Fitting a nanobody to a greasy, charge-ringed patch on RelE

A binder for this site has to solve two problems at once. The patch is built mostly from helices, with a strand alongside. Its middle is lined with small alanines and larger greasy side chains, which favor a snug, water-shedding partner. Around them sit tyrosines, amides, acids and lysines, whose polar groups and charges lose water on binding and need something in return. The target is the addiction module toxin RelE from Prevotella; RelE toxins stop bacterial growth by cutting messenger RNA at the ribosome. The binder is a nanobody. Structures and outcomes alike are computed, by scoring interfaces that a model generated, and nothing here is measured.

Target, RelE: MVTFNYTEEFLRQAKRLAKRYRSLADDINDLQYELMKNPEAGVSLGGGKRKIRLGVKSKGGGKRGGLRIITLNVVIETTDTCINLLTIYDKKEIKNVSEEYINQIIRSLK
Starting nanobody: QVQLQESGGGLVQAGGSLRLSCAASGRTFSIYTMGWFRQAPGKEREFVAAIRLSSGSTYDADSVKGRFAISRDNAKNTVYLQMNSLKPEDTAVYYCAADTNEFSIGLGGNADYWGQGTQVTVSS

Computed backbone of the complex, before any changes:
């Protein structure tokens, strides 16, 4: 079973980006639907962390410079996975987020 | 706070239909998504369907695709689950859920508010 958790940082960044990209909530919801089917989507960053490309429909059909979501996937028992949505960022604003930034978010999970 | 009240559950023969309702009350202006989960005896709670209240976009589990349809009536703060072609494996307690996180549709079972559940029993 797949569950989702949303960090304060993810929600803060998502709310900010939703002001620029009116489809963002729908785009994130579509991604969550796909992650329930394939929780290992995206590129592994090690230690259960993944980077996932998010296409943004409100950019007129093109997915140029799309958004990125960083997750921490935690396996609970052999069958359950919790996907922590750690942060979301726009490649137009920043090329990559630092490991220290990610680690700070993870520490807030306790 | 938000309160959710399910109704419409019951006993039905395989191949039959039921319509579940979930009425939200309280601070309903804060709800972005409503949906349904179900739990059969000895199994984990599983996602059934969800709807975004503003856009009407819907999501449904593969196990109910084509048989169940979620809908909304925003004026009544109510969502419905139309269940058709019911099978014995649909037997479960059905829970309404509501989420105040605009980026969540409650697919992972950690929605902010839950109803008390309504029993659906499908006999063969």
């Amino acid at each position: 079973m797949v569950t989702f958790n949303y960090t304060e940082e993810f929600l803060r960044q998502a709310k900010r980006l939703a002001k620029r990209y009116r489809s963002l909530a729908d785009d994130i919801n579509d991604l969550q639907y796909e992650l329930m089917k394939n929780p290992e989507a995206g590129v592994s960053l090690g230690g259960g962390k993944r980077k996932i490309r998010l296409g943004v429909k409100s950019k007129g059909g093109g997915k140029r410079g799309g958004l990125r979501i960083i997750t921490l996937n935690v396996v609970i028992e052999t069958t359950d996975t919790c996907i922590n949505l750690l942060t979301i960022y726009d490649k137009k604003e920043i090329k990559n987020v630092s490991e220290e930034y990610i680690n700070q978010i993870i520490r807030s999970l306790k | 706070q938000v309160q959710l009240q399910e109704s419409g559950g019951g006993l039905v023969q395989a191949g039959g239909s039921l319509r579940l309702s979930c009425a939200a009350s309280g601070r309903t202006f804060s709800i972005y998504t409503m949906g349904w989960f179900r739990q059969a005896p000895g199994k984990e709670r599983e996602f059934v369907a969800a709807i975004r209240l503003s856009s009407g976009s819907t999501y449904d589990a593969d196990s109910v695709k084509g048989r169940f349809a979620i809908s909304r009536d925003n004026a009544k703060n109510t969502v419905y689950l139309q269940m058709n072609s019911l099978k014995p494996e649909d037997t479960a307690v059905y829970y309404c859920a509501a989420d105040t996180n605009e980026f969540s549709i409650g697919l992972g079972g950690n929605a902010d508010y839950w109803g008390q559940g309504t029993q659906v029993t499908v006999s063969s």

Numbering runs straight along each chain, without antibody-scheme gaps. In the starting model, the binder's Phe103, in the third loop (CDR3), sits among target residues Ala14, Lys15, Ala18, Ala25 and Ile28. In CDR2, Arg52 forms a salt bridge with target Asp26, and Tyr59 lies against Asn29, Asp30 and Tyr33. Framework Asp62 pairs with target Lys37, while framework Glu44 sits uncomfortably near target Asp80, a like charge.

Round 1 combines p.Tyr59Ser in CDR2 with p.Gly108Arg in CDR3. Together they may render the binder about equally potent at binding the target, by prediction, so the baseline stays as it is. Tyr59 contacts target Asn29, Asp30 and Tyr33 and hydrogen-bonds to Asp30; Ser59 keeps only Tyr33, with a hydrogen bond. Gly108 grazes the target's first strand, whereas Arg108 just reaches Met36. The whole pose shifts, and new contacts from Glu102 and Ile105 probably offset what the smaller serine gives up.

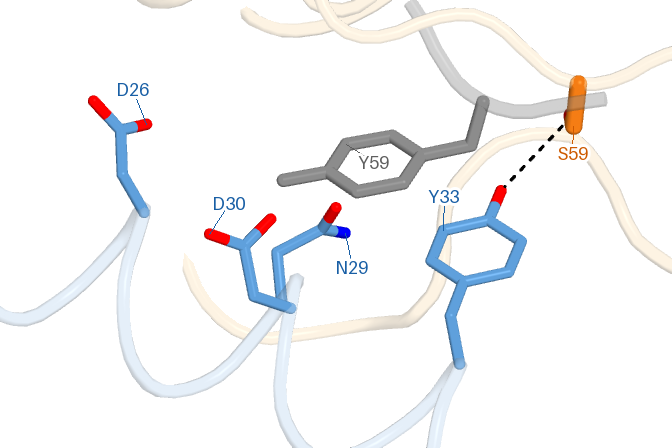
Close-up of p.Tyr59Ser with target residues Asp26, Asn29, Asp30 and Tyr33; the old side chain is gray, the new one orange and the target blue. Dashes in these pictures mark polar contacts in a single prediction; the description keeps to bonds found in a majority of the models.

Round 2 brings three mutations: p.Ser55Asp in CDR2, and p.Asn101Lys and p.Phe103Tyr in CDR3. Against the target, this variant is predicted to perform far worse than the baseline, which is kept. Ser55 lies near target Asp26, Asn101 skims Tyr6 and Leu11, and Phe103 fills the greasy center. With all three changed, the model no longer settles on a reliable interface. An acid facing Asp26 may contribute through repulsion, but the round can't separate the three.

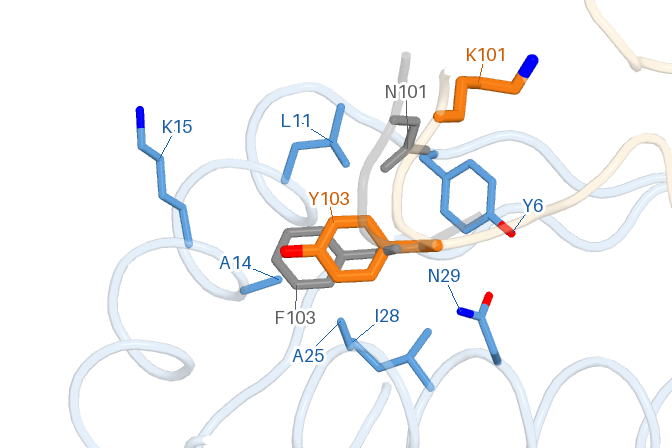
Close-up of p.Phe103Tyr and p.Asn101Lys with target residues Tyr6, Leu11, Ala14, Lys15, Ala25, Ile28 and Asn29.

Round 3 pairs p.Arg52Lys in CDR2 with p.Phe103Asp in CDR3. By the model's reckoning, the variant is a far weaker binder than the baseline, which remains in place. Arg52 had paired with target Asp26, and Phe103 had filled the space between the alanines and Ile28; neither arrangement survives in a dependable pose. Lysine at least keeps the positive charge, so the likelier culprit is a charged aspartate in a greasy setting, though the pairing leaves that unproven.

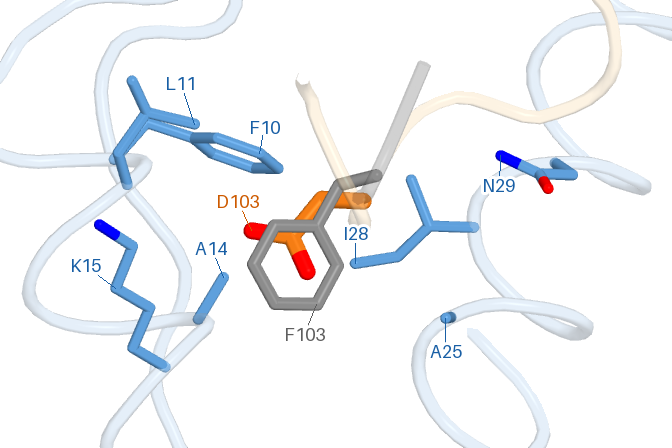
Close-up of p.Phe103Asp, laid onto the earlier design's pose, with target residues Phe10, Leu11, Ala14, Lys15, Ala25, Ile28 and Asn29.

Round 4 makes one mutation, p.Ile105Leu in CDR3. It may render the binder more potent at binding the target, the model predicts, and Leu105 joins the baseline. Ile105 rests against target Asn29; Leu105 does the same, and its backbone now hydrogen-bonds to Gln32. The contact between Phe47 and target Met36 disappears, as does a hydrogen bond from Ser104 to Tyr6. Leucine is as greasy as isoleucine but branches differently, which may let this stretch of loop sit better.

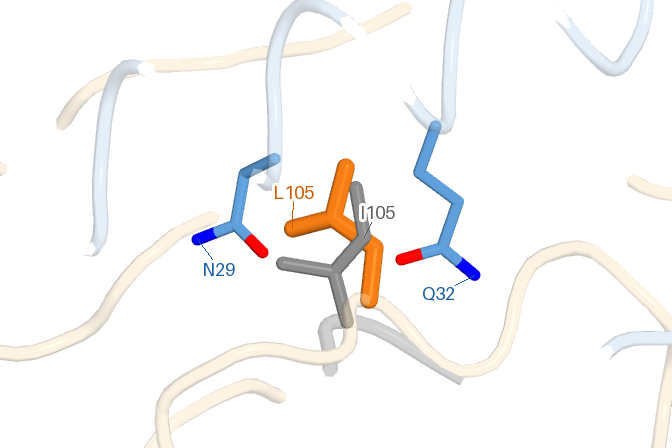
Close-up of p.Ile105Leu with target residues Asn29 and Gln32.

Round 5 joins p.Arg52Leu and p.Tyr59Phe in CDR2 to p.Asn101Lys in CDR3. Against the target, the triple variant is expected to perform far worse than the baseline, which carries on unaltered. Arg52 had its salt bridge to target Asp26, Tyr59 its hydrogen bond to Asp30, and Asn101 a light touch on Tyr6 and Leu11. No trustworthy interface remains. Leucine can't answer Asp26's charge, and phenylalanine lacks the hydroxyl that tyrosine offers; either loss, or the new lysine, could be responsible.

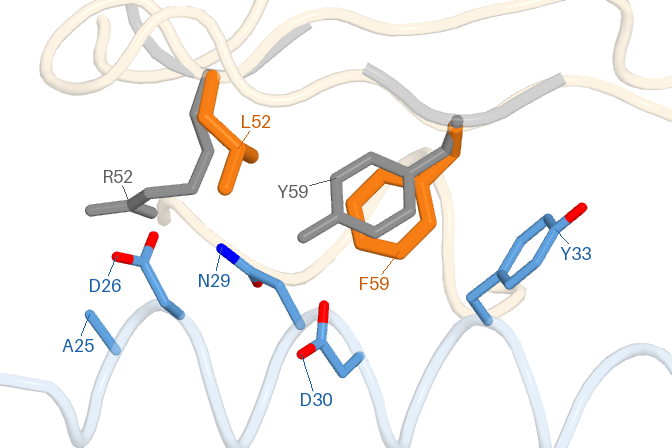
Close-up of p.Tyr59Phe and p.Arg52Leu, laid onto the earlier design's pose, with target residues Ala25, Asp26, Asn29, Asp30 and Tyr33.

Round 6 tests p.Glu102Val and p.Ser104Asn, both in CDR3. By the model's reckoning, the variant is about as good a binder as the baseline, and neither mutation is adopted. Residue 102 lightly meets target Ala25 and Asn29 as glutamate or as valine. Asn104 stays against Tyr6 and adds a hydrogen bond to Gln32, while Phe103 gains a backbone hydrogen bond to Asn29 but loses Ala18. Gains and losses seem roughly to cancel.

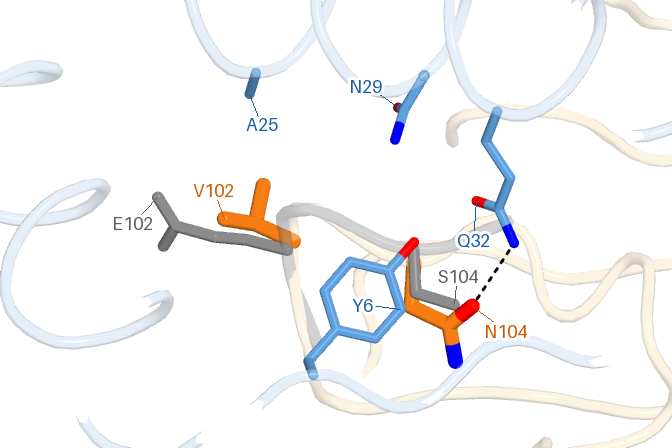
Close-up of p.Ser104Asn and p.Glu102Val with target residues Tyr6, Ala25, Asn29 and Gln32.

Round 7 changes only CDR3, with p.Gly108Leu. This may render the binder less potent at binding the target, again a prediction, so Gly108 stays. The glycine passes close to target Met1, Val2, Thr3, Phe4 and Met36. Leu108 finds no lasting partner there, and neighboring Leu107 loses its contact with Gln32. The added bulk probably keeps the loop from coming as close.

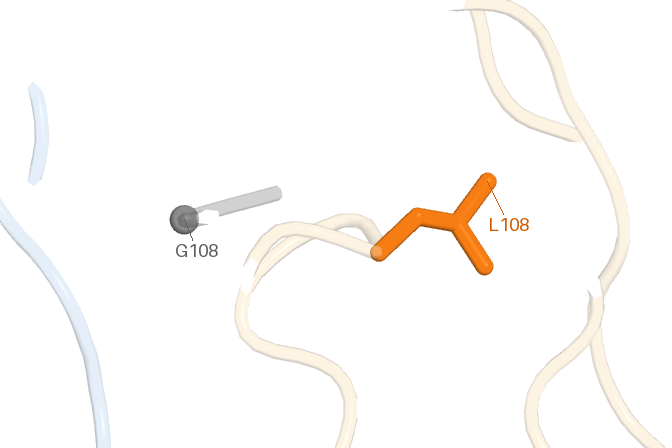
Close-up of p.Gly108Leu, with the old binder laid onto the new pose; no target residue is near enough to be drawn.

Round 8 puts p.Phe103Tyr beside p.Ser104Val in CDR3. Against the target, the variant is predicted to perform worse than the baseline, which is retained. Tyr103 holds on to target Ala14, Lys15 and Ala18 but loses Ala25, Ile28 and a backbone hydrogen bond to Tyr6. Val104 stays on Tyr6 and adds Phe10 and Ile28. Tyrosine's extra hydroxyl may be poorly suited to the greasy center, and valine's new contacts don't make up the difference.

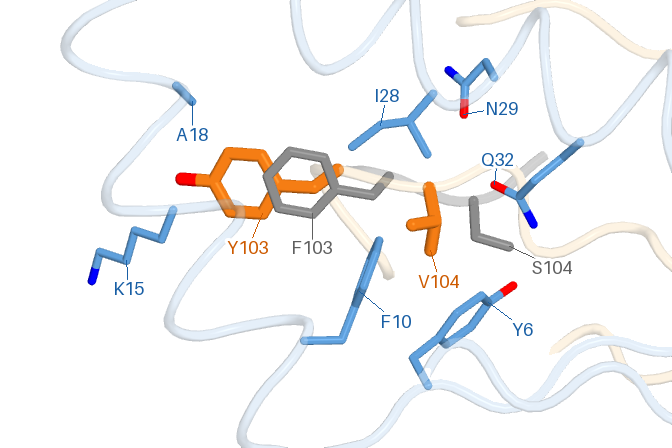
Close-up of p.Phe103Tyr and p.Ser104Val with target residues Tyr6, Phe10, Lys15, Ala18, Ile28, Asn29 and Gln32.

Round 9 combines p.Tyr32Lys in CDR1 with p.Gly106Pro and p.Asn110Thr in CDR3. By the model's reckoning, the variant is a stronger binder than the baseline, and all three mutations are carried forward. Their own contacts don't explain this: residue 32 has no lasting contact before or after, Pro106 gives up a faint touch on target Gln32, and Thr110 loses asparagine's hydrogen bond to the backbone of Phe4. The gains lie elsewhere, with Phe47 meeting Met36, and Arg52 and the backbone of Phe103 each hydrogen-bonding to Asn29. A stiffer loop from proline is one possible reason.

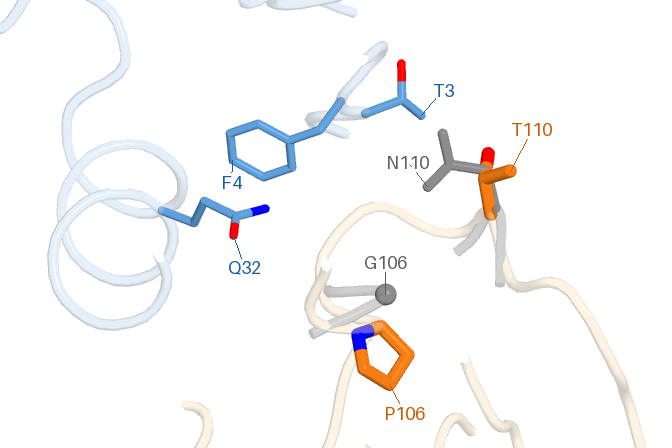
Close-up of p.Asn110Thr and p.Gly106Pro with target residues Thr3, Phe4 and Gln32.

Round 10 changes three CDR3 positions: p.Asn101Asp, p.Phe103Leu and p.Leu105Ser. Together they may render the binder far less potent at binding the target, by prediction, and the baseline holds. Asn101 had brushed target Tyr6 and Leu11, Phe103 had filled the center, and Leu105 had leaned on Asn29. The variant gives no reliable pose. Leucine and serine are both smaller than what they replace, so the center may be underfilled, but the new acid could matter just as much.

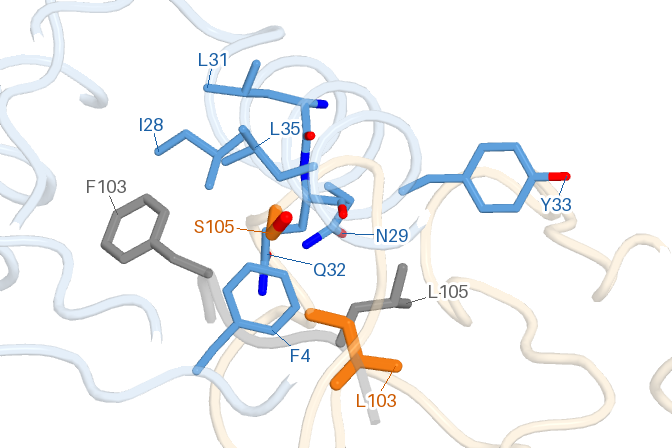
Close-up of p.Phe103Leu and p.Leu105Ser, laid onto the earlier design's pose, with target residues Phe4, Ile28, Asn29, Leu31, Gln32, Tyr33 and Leu35.

Round 11 is the single CDR3 mutation p.Ser104Pro. Against the target, it is predicted to perform far worse than the baseline, and Ser104 stays. The serine rests on target Tyr6, between two residues that also touch the target. With proline the model loses its grip on the interface altogether. Proline restricts the backbone, which probably spoils the loop's shape here.

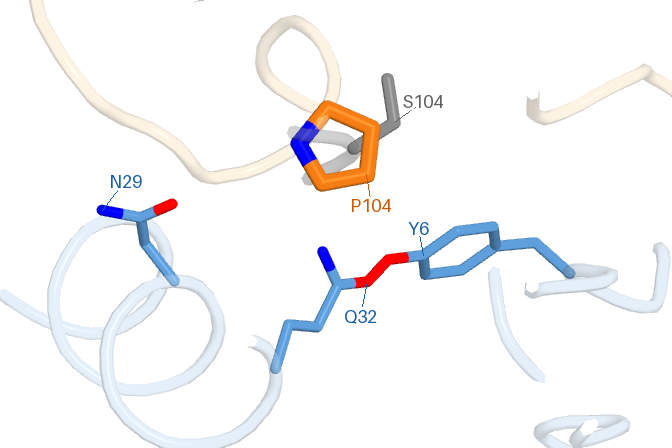
Close-up of p.Ser104Pro with target residues Tyr6, Asn29 and Gln32.

Round 12 pairs p.Tyr59Thr in CDR2 with p.Gly108His in CDR3. By the model's reckoning, the variant is a weaker binder than the baseline, which goes on without either mutation. Thr59 keeps target Tyr33 but loses Asn29 and Asp30, including the hydrogen bond to Asp30. His108 gains Met1. Hydrogen bonds to Tyr33 from Lys65 and from the backbone of Asp60 also vanish. Threonine is probably too small to cover what tyrosine covers, although His108 may share the blame.

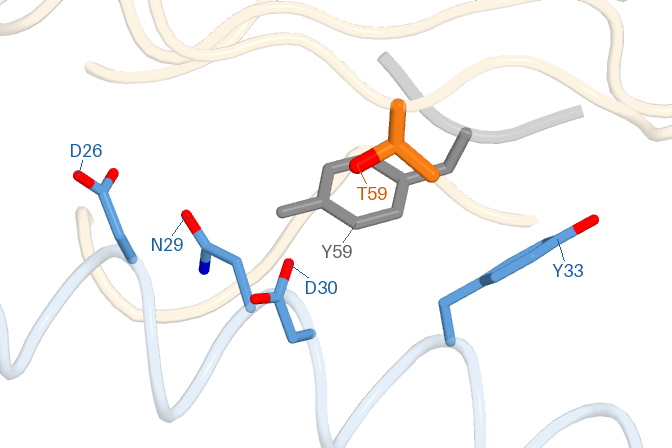
Close-up of p.Tyr59Thr with target residues Asp26, Asn29, Asp30 and Tyr33.

Round 13 joins p.Ser55Ile in CDR2 to p.Phe103Met in CDR3. The pair may render the binder far less potent at binding the target, the model predicts, leaving the baseline unchanged. Ser55 now hydrogen-bonds to target Asp26, and Phe103 still fills the greasy center; the variant holds neither in a believable pose. Isoleucine can't replace that hydrogen bond, and methionine is greasy but not aromatic. Either change could be the cause.

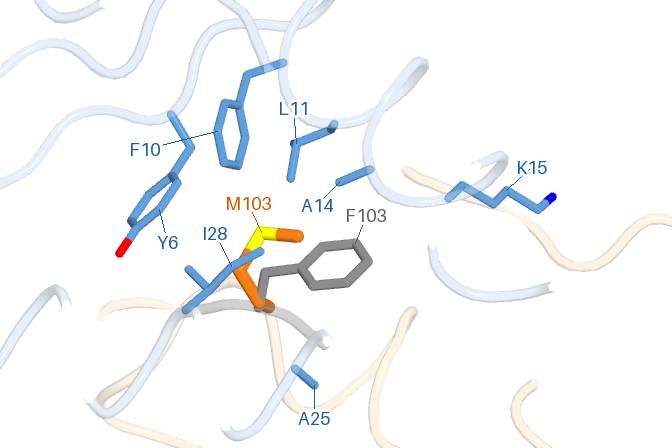
Close-up of p.Phe103Met with target residues Tyr6, Phe10, Leu11, Ala14, Lys15, Ala25 and Ile28.

Round 14 takes p.Arg52His and p.Ser57Ala in CDR2 with p.Asn101Met in CDR3. Against the target, the variant is expected to perform far worse than the baseline, so none of the three is kept. Arg52 had its salt bridge to target Asp26 and a hydrogen bond to Asn29, Ser57 sat near Asp26, and Asn101 near Tyr6 and Leu11. The interface is no longer predicted with confidence. Histidine is shorter than arginine and often uncharged, so Asp26 may go unanswered, but the other two mutations can't be cleared.

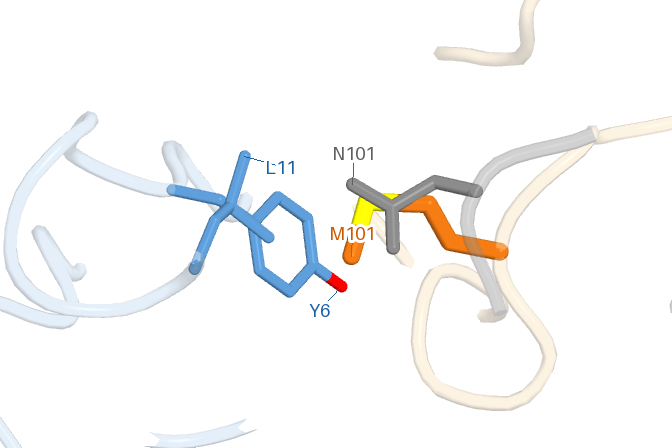
Close-up of p.Asn101Met, laid onto the earlier design's pose, with target residues Tyr6 and Leu11.

Round 15 makes p.Asn101Asp in CDR3 on its own. By the model's reckoning, the variant is a far weaker binder than the baseline, and Asn101 remains. The asparagine has only slight contact with target Tyr6 and Leu11, yet this one change costs the model its confident interface. Aspartate is almost the same size, so the new negative charge is the probable problem; the contacts don't show why it matters so much.

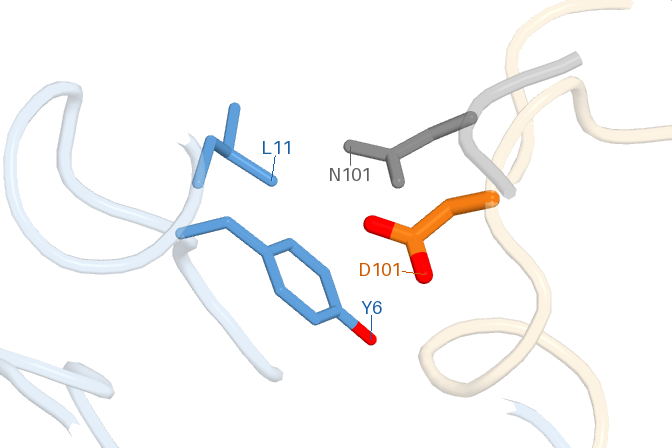
Close-up of p.Asn101Asp, laid onto the earlier design's pose, with target residues Tyr6 and Leu11.

Round 16 combines p.Tyr59His in CDR2 with p.Ser104Arg in CDR3. Together they may render the binder more potent at binding the target, by prediction, and both enter the baseline. His59 keeps every contact of Tyr59, including the hydrogen bond to target Asp30. Arg104 stays against Tyr6, and Phe103 now also reaches Leu11. Arg52 loses its hydrogen bond to Asn29, and Lys65 its bond to Tyr33. Histidine is also a flat aromatic ring, which may be why it fits so well, but the contacts don't say which mutation brings the gain.

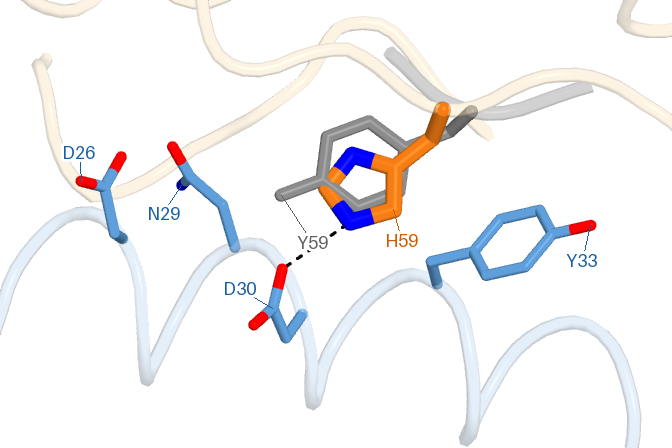
Close-up of p.Tyr59His with target residues Asp26, Asn29, Asp30 and Tyr33.

The last baseline is the best design of the run, and it is predicted to bind far better than the starting nanobody. It carries p.Tyr32Lys, p.Tyr59His, p.Ser104Arg, p.Ile105Leu, p.Gly106Pro and p.Asn110Thr.

Final nanobody: QVQLQESGGGLVQAGGSLRLSCAASGRTFSIKTMGWFRQAPGKEREFVAAIRLSSGSTHDADSVKGRFAISRDNAKNTVYLQMNSLKPEDTAVYYCAADTNEFRLPLGGTADYWGQGTQVTVSS

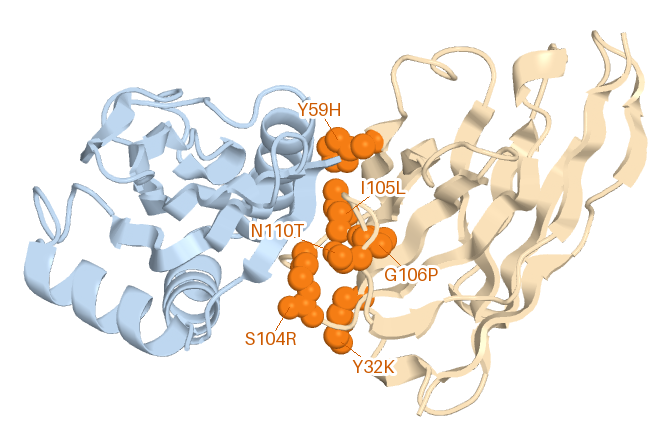
The whole final complex, with the target pale blue, the binder pale orange, and the side chains that differ from the start as orange spheres.

What the predictions favor at this site starts with Phe103, a large, purely greasy aromatic set among target Leu11, Ala14, Ala18, Ala25 and Ile28. Tyrosine, aspartate, leucine and methionine all coincide with losses there, though never alone. Position 101 favors an uncharged asparagine: aspartate fails by itself, and lysine and methionine fail in company. Position 105 favors leucine over isoleucine, a clean comparison.

Facing the target's acids, Arg52 pairs with Asp26, and every variant that replaces it does far worse, always alongside other mutations. Small polar serines at 55 and 57 suit the same acid. Position 59 favors an aromatic ring that can also hydrogen-bond to Asp30, so tyrosine or histidine; serine and threonine keep less contact. Asp62, never varied, answers Lys37.

Position 104 accepts serine, asparagine or arginine against Tyr6, but proline is best avoided. Gly108 is best left small: leucine alone does worse, and neither arginine nor histidine brings a gain in combination. The changes at 32, 106 and 110 are favored only as a set, so they are safest kept together.